# Fitting a minibinder to an acidic surface of a DUF4352 protein

This site on the DUF4352 domain-containing protein from Peribacillus is mostly loop, with acidic side chains scattered among hydrophobic ones. A binder must cover the nonpolar patches while compensating the neighbouring carboxylates and backbone groups for the water it displaces.

Target sequence: MSHTVIAENKKPIEFDEDSEQKPKELGTFKLGEKVNVVGHIITLTNVHYTKERNEFEETQPKEVLAFDIEYQNGTKEEQVVSPGDFEVYDSKGEKMELYALDTLTESVQAGKHVNGPAAFGVTGNAPYEIFYTDYTTGSKAKWIMEVK

Starting minibinder, 82 residues: MLRLDGLTLRLLKRRKKPKRRGRDSYIYKAELLEGEGIDPKNTKVWVRVKINDEGEADIFVEIYDYKKRIWILYPYPGIYLQ

A model of the two together, with the target as the first chain:
């Protein structure tokens, strides 16, 4: 028996790579540093490879890169935080893809905070460049990650 | 079949993750059947369900649209499931 759920729809979030809005680069930041991207307050930590896999992914990457996100909603509105707000590029500048694990995907009320992991399937080598982009303004922060 | 405002989905396979923040977390491999502005035959879909002991859930549908080459996140917070 199928279930039909009538749910309140939140506005979809598109992660558009070809946006006409030019990003404002805020600089390169360190792990453990609180970074304010237009009210989105982000700390990245614990960069590592994980052996956890999702067997329902049809193509498995060489490695899965994981890191912890601490997100504080410093805006005046409810925000959705997800690993889709981040981009990861390998040492050759090739974009790595999101990998579906139990990663941070939450609606966060104004003034509240959450934490959780992000995961990307990597086929290239470290160091990785990680970008966070505020999708409304195009403002962007970068981290450079070595992984042991 | 899962019907949400703006989307109709078929859930295929489920992964359950350890409980976190007092909620069970599920990730479904899914297929899009209908979605405004999306060709269902050219998508990859994950459905995340985070549900507490009282049956209140947040649902997040992640769709990669191969034609537009974008990820789209549809949040449906605060749903009571039976």
């Amino acid at each position: 028996m199928s279930h039909t759920v009538i749910a309140e729809n939140k506005k979809p979030i598109e992660f558009d790579e070809d946006s006409e809005q030019k990003p404002k680069e805020l600089g390169t930041f360190k792990l453990g540093e609180k970074v304010n991207v237009v009210g989105h307050i982000i700390t990245l930590t614990n960069v590592h490879y994980t052996k956890e896999r999702n067997e329902f992914e049809e193509t498995q990457p060489k490695e899965v890169l994981a890191f912890d996100i601490e997100y504080q909603n410093g805006t005046k509105e409810e925000q959705v935080v997800s690993p889709g707000d981040f981009e990861v590029y390998d040492s050759k500048g090739e974009k790595m893809e999101l990998y579906a694990l139990d990663t941070l995907t939450e609606s966060v009320q104004a003034g509240k905070h959450v934490n959780g992991p992000a995961a990307f399937g990597v086929t290239g080598n470290a160091p990785y460049e990680i970008f966070y982009t505020d999708y409304t303004t195009g403002s962007k922060a970068k981290w450079i990650m070595e992984v042991k | 079949m899962l019907r949400l405002d703006g989307l109709t989905l078929r859930l295929l396979k489920r992964r359950k993750k350890p409980k976190r923040r007092g909620r069970d977390s599920y990730i479904y491999k899914a297929e899009l059947l209908e979605g405004e502005g999306i060709d269902p035959k050219n998508t990859k879909v994950w459905v995340r369900v985070k549900i507490n002991d009282e049956g209140e859930a947040d649902i997040f549908v992640e769709i990669y649209d191969y034609k537009k080459r974008i990820w789209i996140l549809y949040p449906y917070p605060g749903i009571y499931l039976q």

All structures and changes in binding described here are computed predictions, not measurements. Each round edits the working design, the best-ranked binder so far.

## Round 1: Lys13Asp/Ile72Gln

Lys13Asp/Ile72Gln ranks far worse than the start and is dropped. Binder Lys13 lies against target Phe56, and binder Ile72 against target Glu14; the variant has no reliable bound arrangement. Aspartate may cover the ring poorly and repel nearby glutamates, but either edit could be responsible.

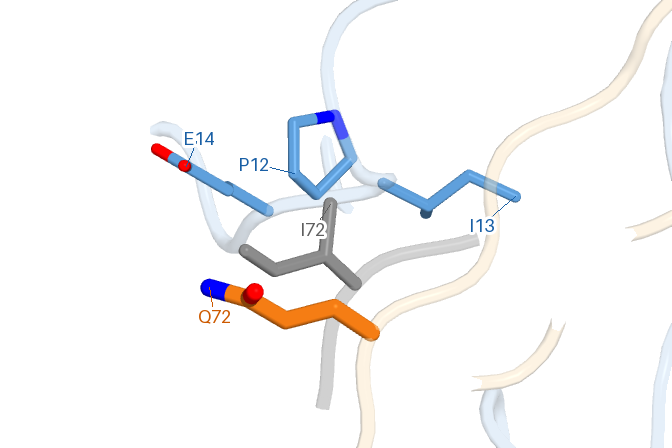
Ile72Gln with target Pro12, Ile13 and Glu14, showing the old side chain in gray, the new in orange and target residues in blue. Here and below, any dashes link polar atoms that lie close in one sampled model; the discussion ignores those that don't recur across predictions.

## Round 2: Arg14Ile

Arg14Ile ranks about the same, so the start remains the working design. Both side chains only graze target Phe56, suggesting that this arginine adds little. Elsewhere, binder Arg21 loses its hydrogen bond to the backbone of target Asn115 without evident cost.

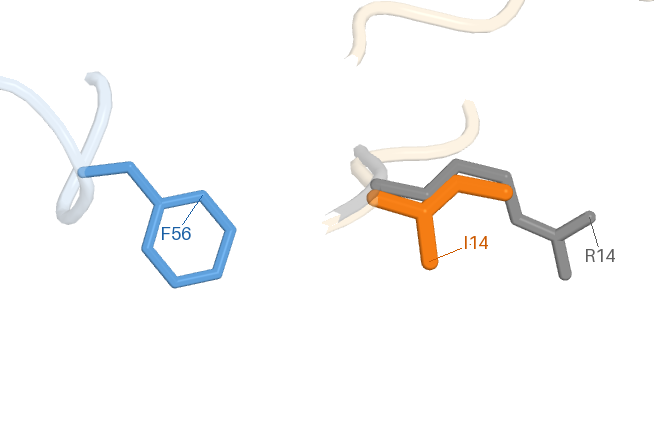
Arg14Ile with target Phe56.

## Round 3: Arg21Trp/Trp71Ile

Arg21Trp/Trp71Ile is predicted to bind far worse and is set aside. Binder Arg21 forms a salt bridge with target Glu106 and hydrogen-bonds to target Asn115. Binder Trp71 rests on target Phe15 and Leu98, pairing backbones with the former. The variant cannot be placed confidently, perhaps through loss of charge, aromatic surface or both.

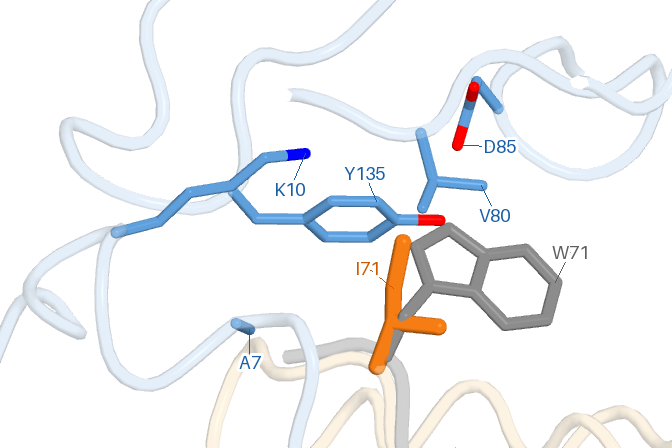
Trp71Ile with target Ala7, Lys10, Val80, Asp85 and Tyr135, the old binder overlaid on the new pose.

## Round 4: Ile27Leu

Ile27Leu ranks far higher and becomes the working design. Isoleucine contacts target Leu101 and Asp102, whereas leucine contacts target Ala100 and Leu101. Binder Arg48 and Lys50 gain packing against target Thr105 and Glu106, respectively, while hydrogen bonds from binder Ser25 to target Asp102 and binder Arg21 to the target Asn115 backbone disappear. Moving the side-chain branch one carbon outward probably lets the binder's sheet sit more snugly on this loop.

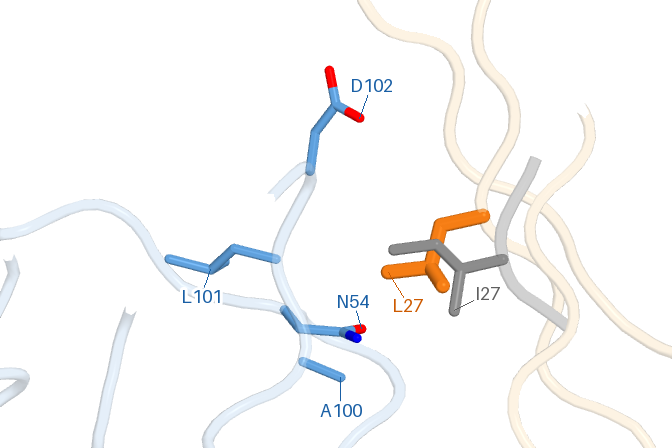
Ile27Leu with target Asn54, Ala100, Leu101 and Asp102.

## Round 5: Tyr76Asp/Pro77Asn

Tyr76Asp/Pro77Asn ranks lower and is not kept. In the working design, Tyr76 only brushes target Glu8, and Pro77 target Glu78 and Ser107. The new Asp76 finds no lasting partner, while Asn77 hydrogen-bonds to the target Val80 backbone and, through its own backbone, to target Tyr135. The binder shifts, regaining the hydrogen bonds lost in round 4 but losing its Lys50 packing against target Glu106. The added bonds may not repay the cost of desolvation or of losing proline's rigidity.

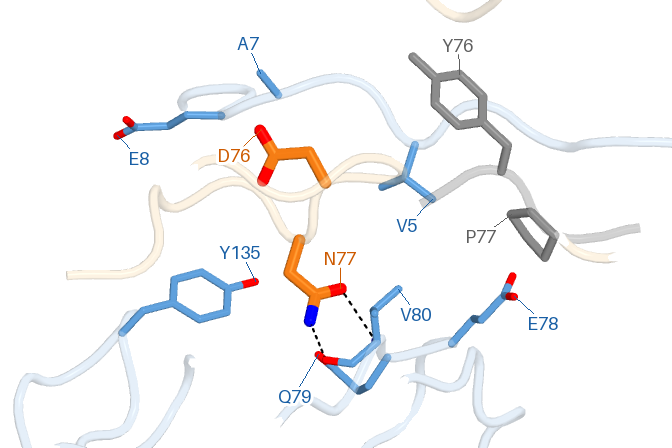
Tyr76Asp/Pro77Asn with target residues including Glu8, Glu78, Val80 and Tyr135, the old binder overlaid on the new pose.

## Round 6: Phe60Asn

With Phe60Asn, the design is predicted to bind far worse, so phenylalanine stays. Its ring lies across target Thr105 and Glu106, and no dependable complex emerges without it. A small polar amide probably cannot replace that broad contact with the carbon-rich parts of these residues.

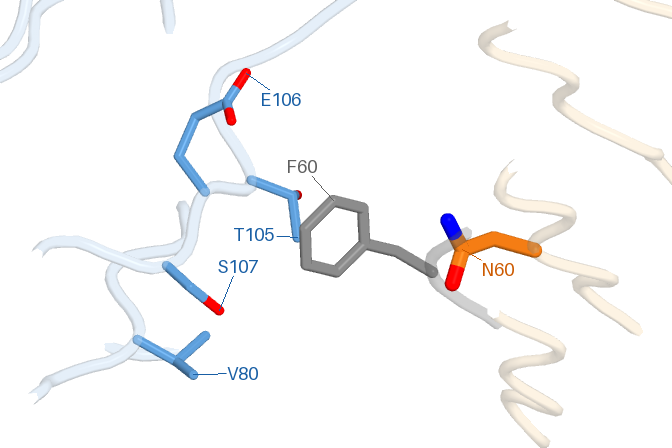
Phe60Asn with target Val80, Thr105, Glu106 and Ser107.

## Round 7: Arg21Val/Arg48Val

Arg21Val/Arg48Val ranks far lower and is discarded. Binder Arg21 hydrogen-bonds to target Asn115. Binder Arg48 bonds to target Thr103 and the target Leu101 backbone while leaning on target Thr105. Valine has neither the reach nor the side-chain donors for these bonds, which may explain why the variant's placement is uncertain.

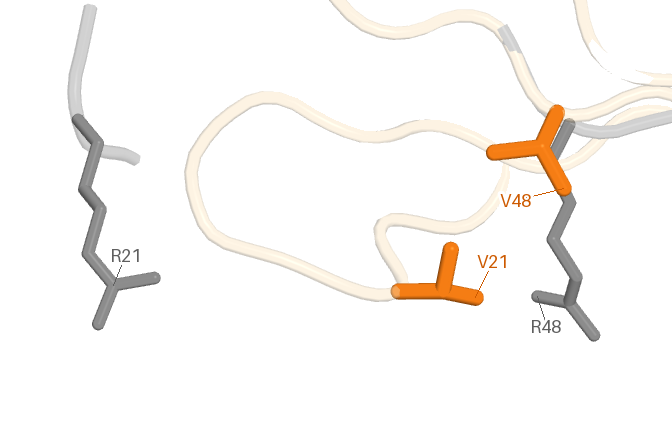
Arg21Val/Arg48Val, the old binder overlaid on the new pose, with no target residue near enough to draw.

## Round 8: Arg15Leu/Tyr74Phe

Arg15Leu/Tyr74Phe ranks far worse, leaving the working design unchanged. Binder Arg15 engages a whole target loop, with salt bridges to Glu52 and Glu55, a hydrogen bond to the Arg53 backbone, and packing against Asn54 and Phe56. Binder Tyr74 has no persistent contact. The variant yields no convincing complex, and losing arginine is the likelier, though unisolated, cause.

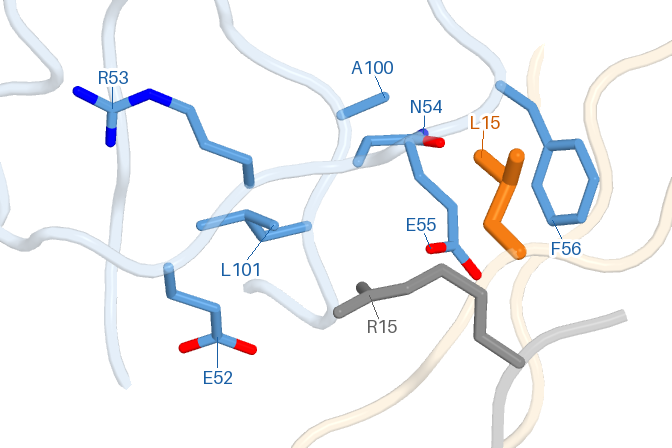
Arg15Leu with target Glu52 through Phe56, Ala100 and Leu101.

## Round 9: Lys29Glu/Glu62Met

Lys29Glu/Glu62Met is predicted to bind far worse and is dropped. Binder Lys29 lies on target Phe56, while binder Glu62 skims target Thr105. The new contacts cannot be read reliably. Reversing a charge beside the acidic target loop may cause repulsion, although methionine could also contribute.

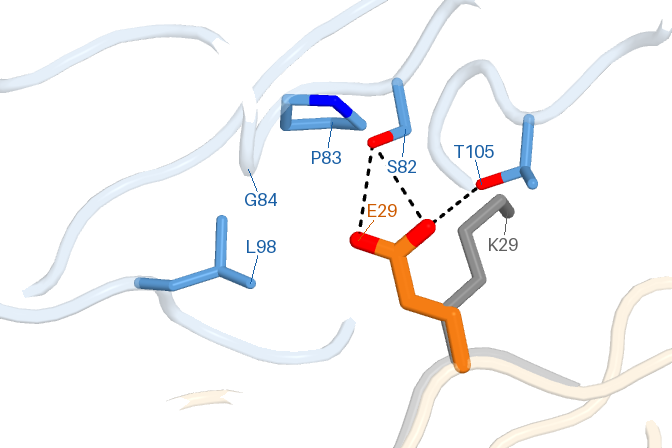
Lys29Glu with target Ser82, Pro83, Gly84, Leu98 and Thr105, the old binder overlaid on the new pose.

## Round 10: Leu73Ala

Leu73Ala ranks worse, and leucine is retained. Both residues lightly touch target Val80, Ser82 and Thr105, but only leucine reaches target Val5, Ile6 and Ala7. The binder moves: its Glu62 and Arg69 gain hydrogen bonds to target Thr105 and Lys95, while its Arg15, Leu27 and Lys29 lose contacts with target Glu52, Leu101 and Phe56, respectively. Leucine's bulk may therefore help set the binder's orientation.

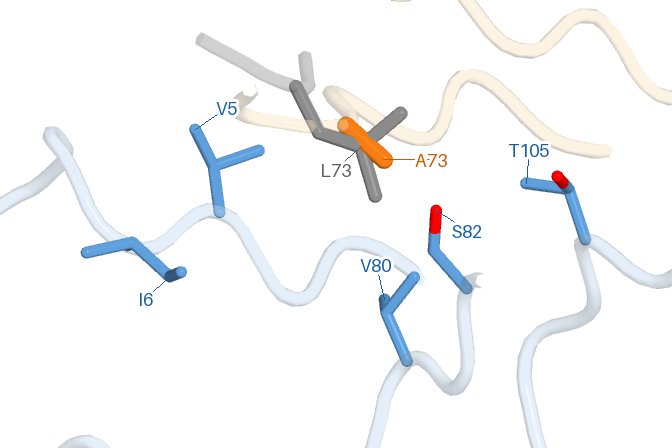
Leu73Ala with target Val5, Ile6, Val80, Ser82 and Thr105.

## Round 11: Arg14Pro/Lys29Arg

Arg14Pro/Lys29Arg ranks far lower and is not adopted. Binder Lys29 rests against target Phe56, which binder Arg14 only grazes; afterwards no trustworthy pose remains. Proline removes a backbone donor and may distort its strand, while arginine keeps lysine's charge but may fit less well.

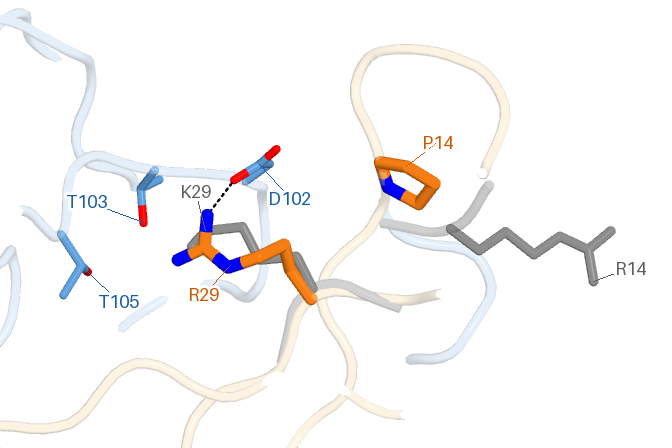
Arg14Pro/Lys29Arg with target Asp102, Thr103 and Thr105, the old binder overlaid on the new pose.

## Round 12: Arg14Gly/Ile70Arg

Arg14Gly/Ile70Arg is predicted to bind better, and both edits join Leu27 in the working design. Binder position 14 still only brushes target Phe56, neither residue at binder position 70 holds a steady target contact, and binder Arg15 loses its packing against target Asn54. These contacts do not explain the gain, and neither edit can be credited alone.

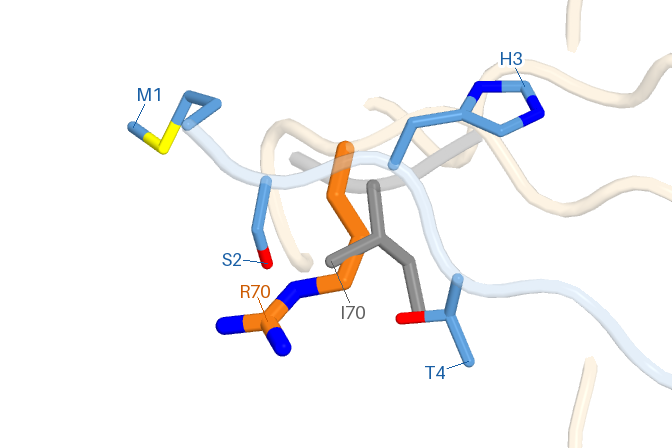
Ile70Arg with target Met1, Ser2, His3 and Thr4.

## Round 13: Asp5His

Asp5His ranks far worse, so aspartate stays. Neither residue in this binder loop contacts the target consistently. Yet the pose shifts, and packing is lost between binder Arg48 and Leu73 and target Thr105, and between binder Pro75 and target Val80. An indirect effect through the loop's shape is plausible.

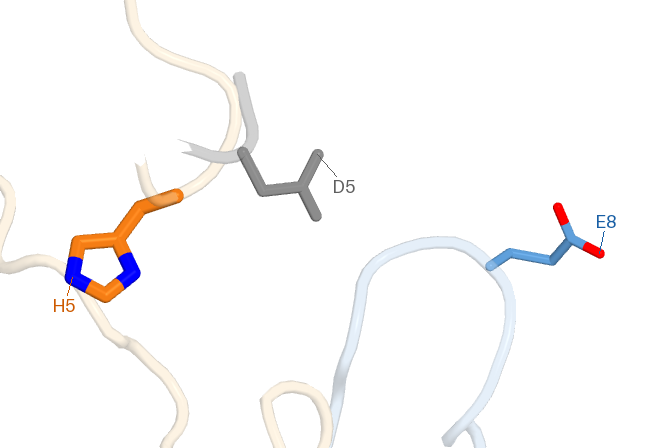
Asp5His with target Glu8.

## Round 14: Arg15Trp/Arg23Tyr

Arg15Trp/Arg23Tyr is predicted to bind far worse and is set aside. Binder Arg15 hydrogen-bonds to the target Arg53 backbone, and binder Arg23 forms a salt bridge with target Glu106. The variant has no well-defined placement, possibly because neutral, rigid rings suit these acidic patches less than flexible cations do.

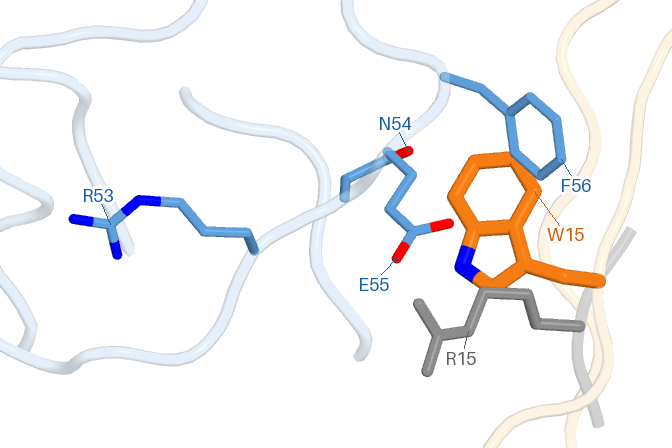
Arg15Trp with target Arg53, Asn54, Glu55 and Phe56.

## Round 15: Arg48Met/Ile72Tyr

Arg48Met/Ile72Tyr ranks far lower and is discarded. Binder Arg48 engages target Leu101, Thr103 and Thr105, whereas binder Ile72 now has no stable partner. No credible complex results. Methionine offers length but, like valine in round 7, no side-chain donor, suggesting that arginine's hydrogen bonds matter; both rounds, however, include another edit.

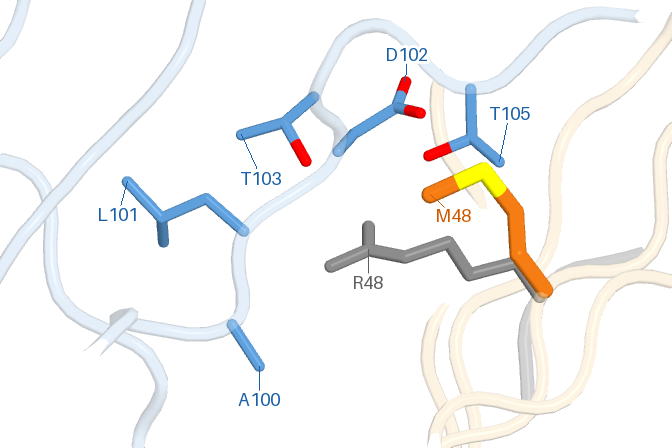
Arg48Met with target Ala100 through Thr103 and Thr105.

## Round 16: Lys17Leu/Arg70Ile

Lys17Leu/Arg70Ile ranks higher and is carried forward. Binder Leu17 keeps lysine's packing against target Asp102 but gives up its salt bridge to target Glu52. Binder position 70 returns to isoleucine, still without lasting contact. Binder Arg21 regains its bonds to target Glu106 and the target Asn115 backbone, while binder Leu27 and Arg48 lose packing against target Leu101 and Thr105, respectively. The binder loop may settle more favorably, but the edits are not tested separately.

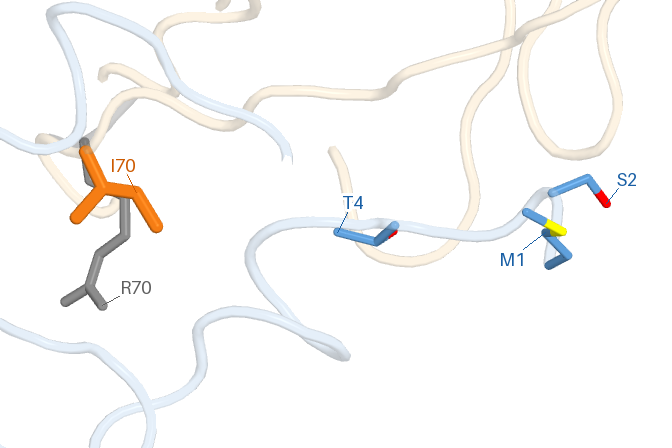
Arg70Ile with target Met1, Ser2 and Thr4.

## What this target wants from a binder

The best design overall comes from round 16. It differs from the start by Arg14Gly/Lys17Leu/Ile27Leu, ranks far better, and has a confidently predicted interface.

Final sequence: MLRLDGLTLRLLKGRKLPKRRGRDSYLYKAELLEGEGIDPKNTKVWVRVKINDEGEADIFVEIYDYKKRIWILYPYPGIYLQ

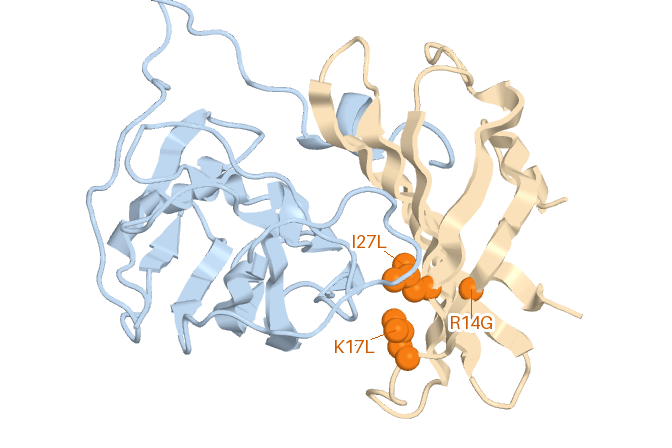
The final complex, with the target pale blue, the binder pale orange and side chains that differ from the start as orange spheres.

The predictions favor a hydrophobic centre bordered by long, positive side chains. In that centre, binder Leu27 meets target Ala100 and ranks far above isoleucine, and binder Phe60 supplies a broad ring over target Thr105 and Glu106. Binder Leu73, also against target Thr105, is preferred to alanine. Single edits support each of these choices. Binder Trp46 spans target Asn54, Phe56, Glu57 and Ala100, but is untested.

Around the centre, the models favor binder Arg15 at target Glu52 and Arg53, binder Lys13 and Lys29 along target Phe56, and binder Arg48 donating hydrogen bonds to target Leu101 and Thr103. Binder Arg21, Arg23 and Lys50 pair with target Glu106. This evidence rests on contacts and paired edits, so individual contributions are less certain, and binder Leu17 shows that not every salt bridge needs keeping.

The predictions argue against shrinking the central hydrophobic residues, placing acids near target Phe56, and exchanging these interface arginines for hydrophobic or aromatic residues. They also suggest caution with proline at binder position 14 and with replacing binder Asp5, since a position with little direct contact may still shape how the binder sits.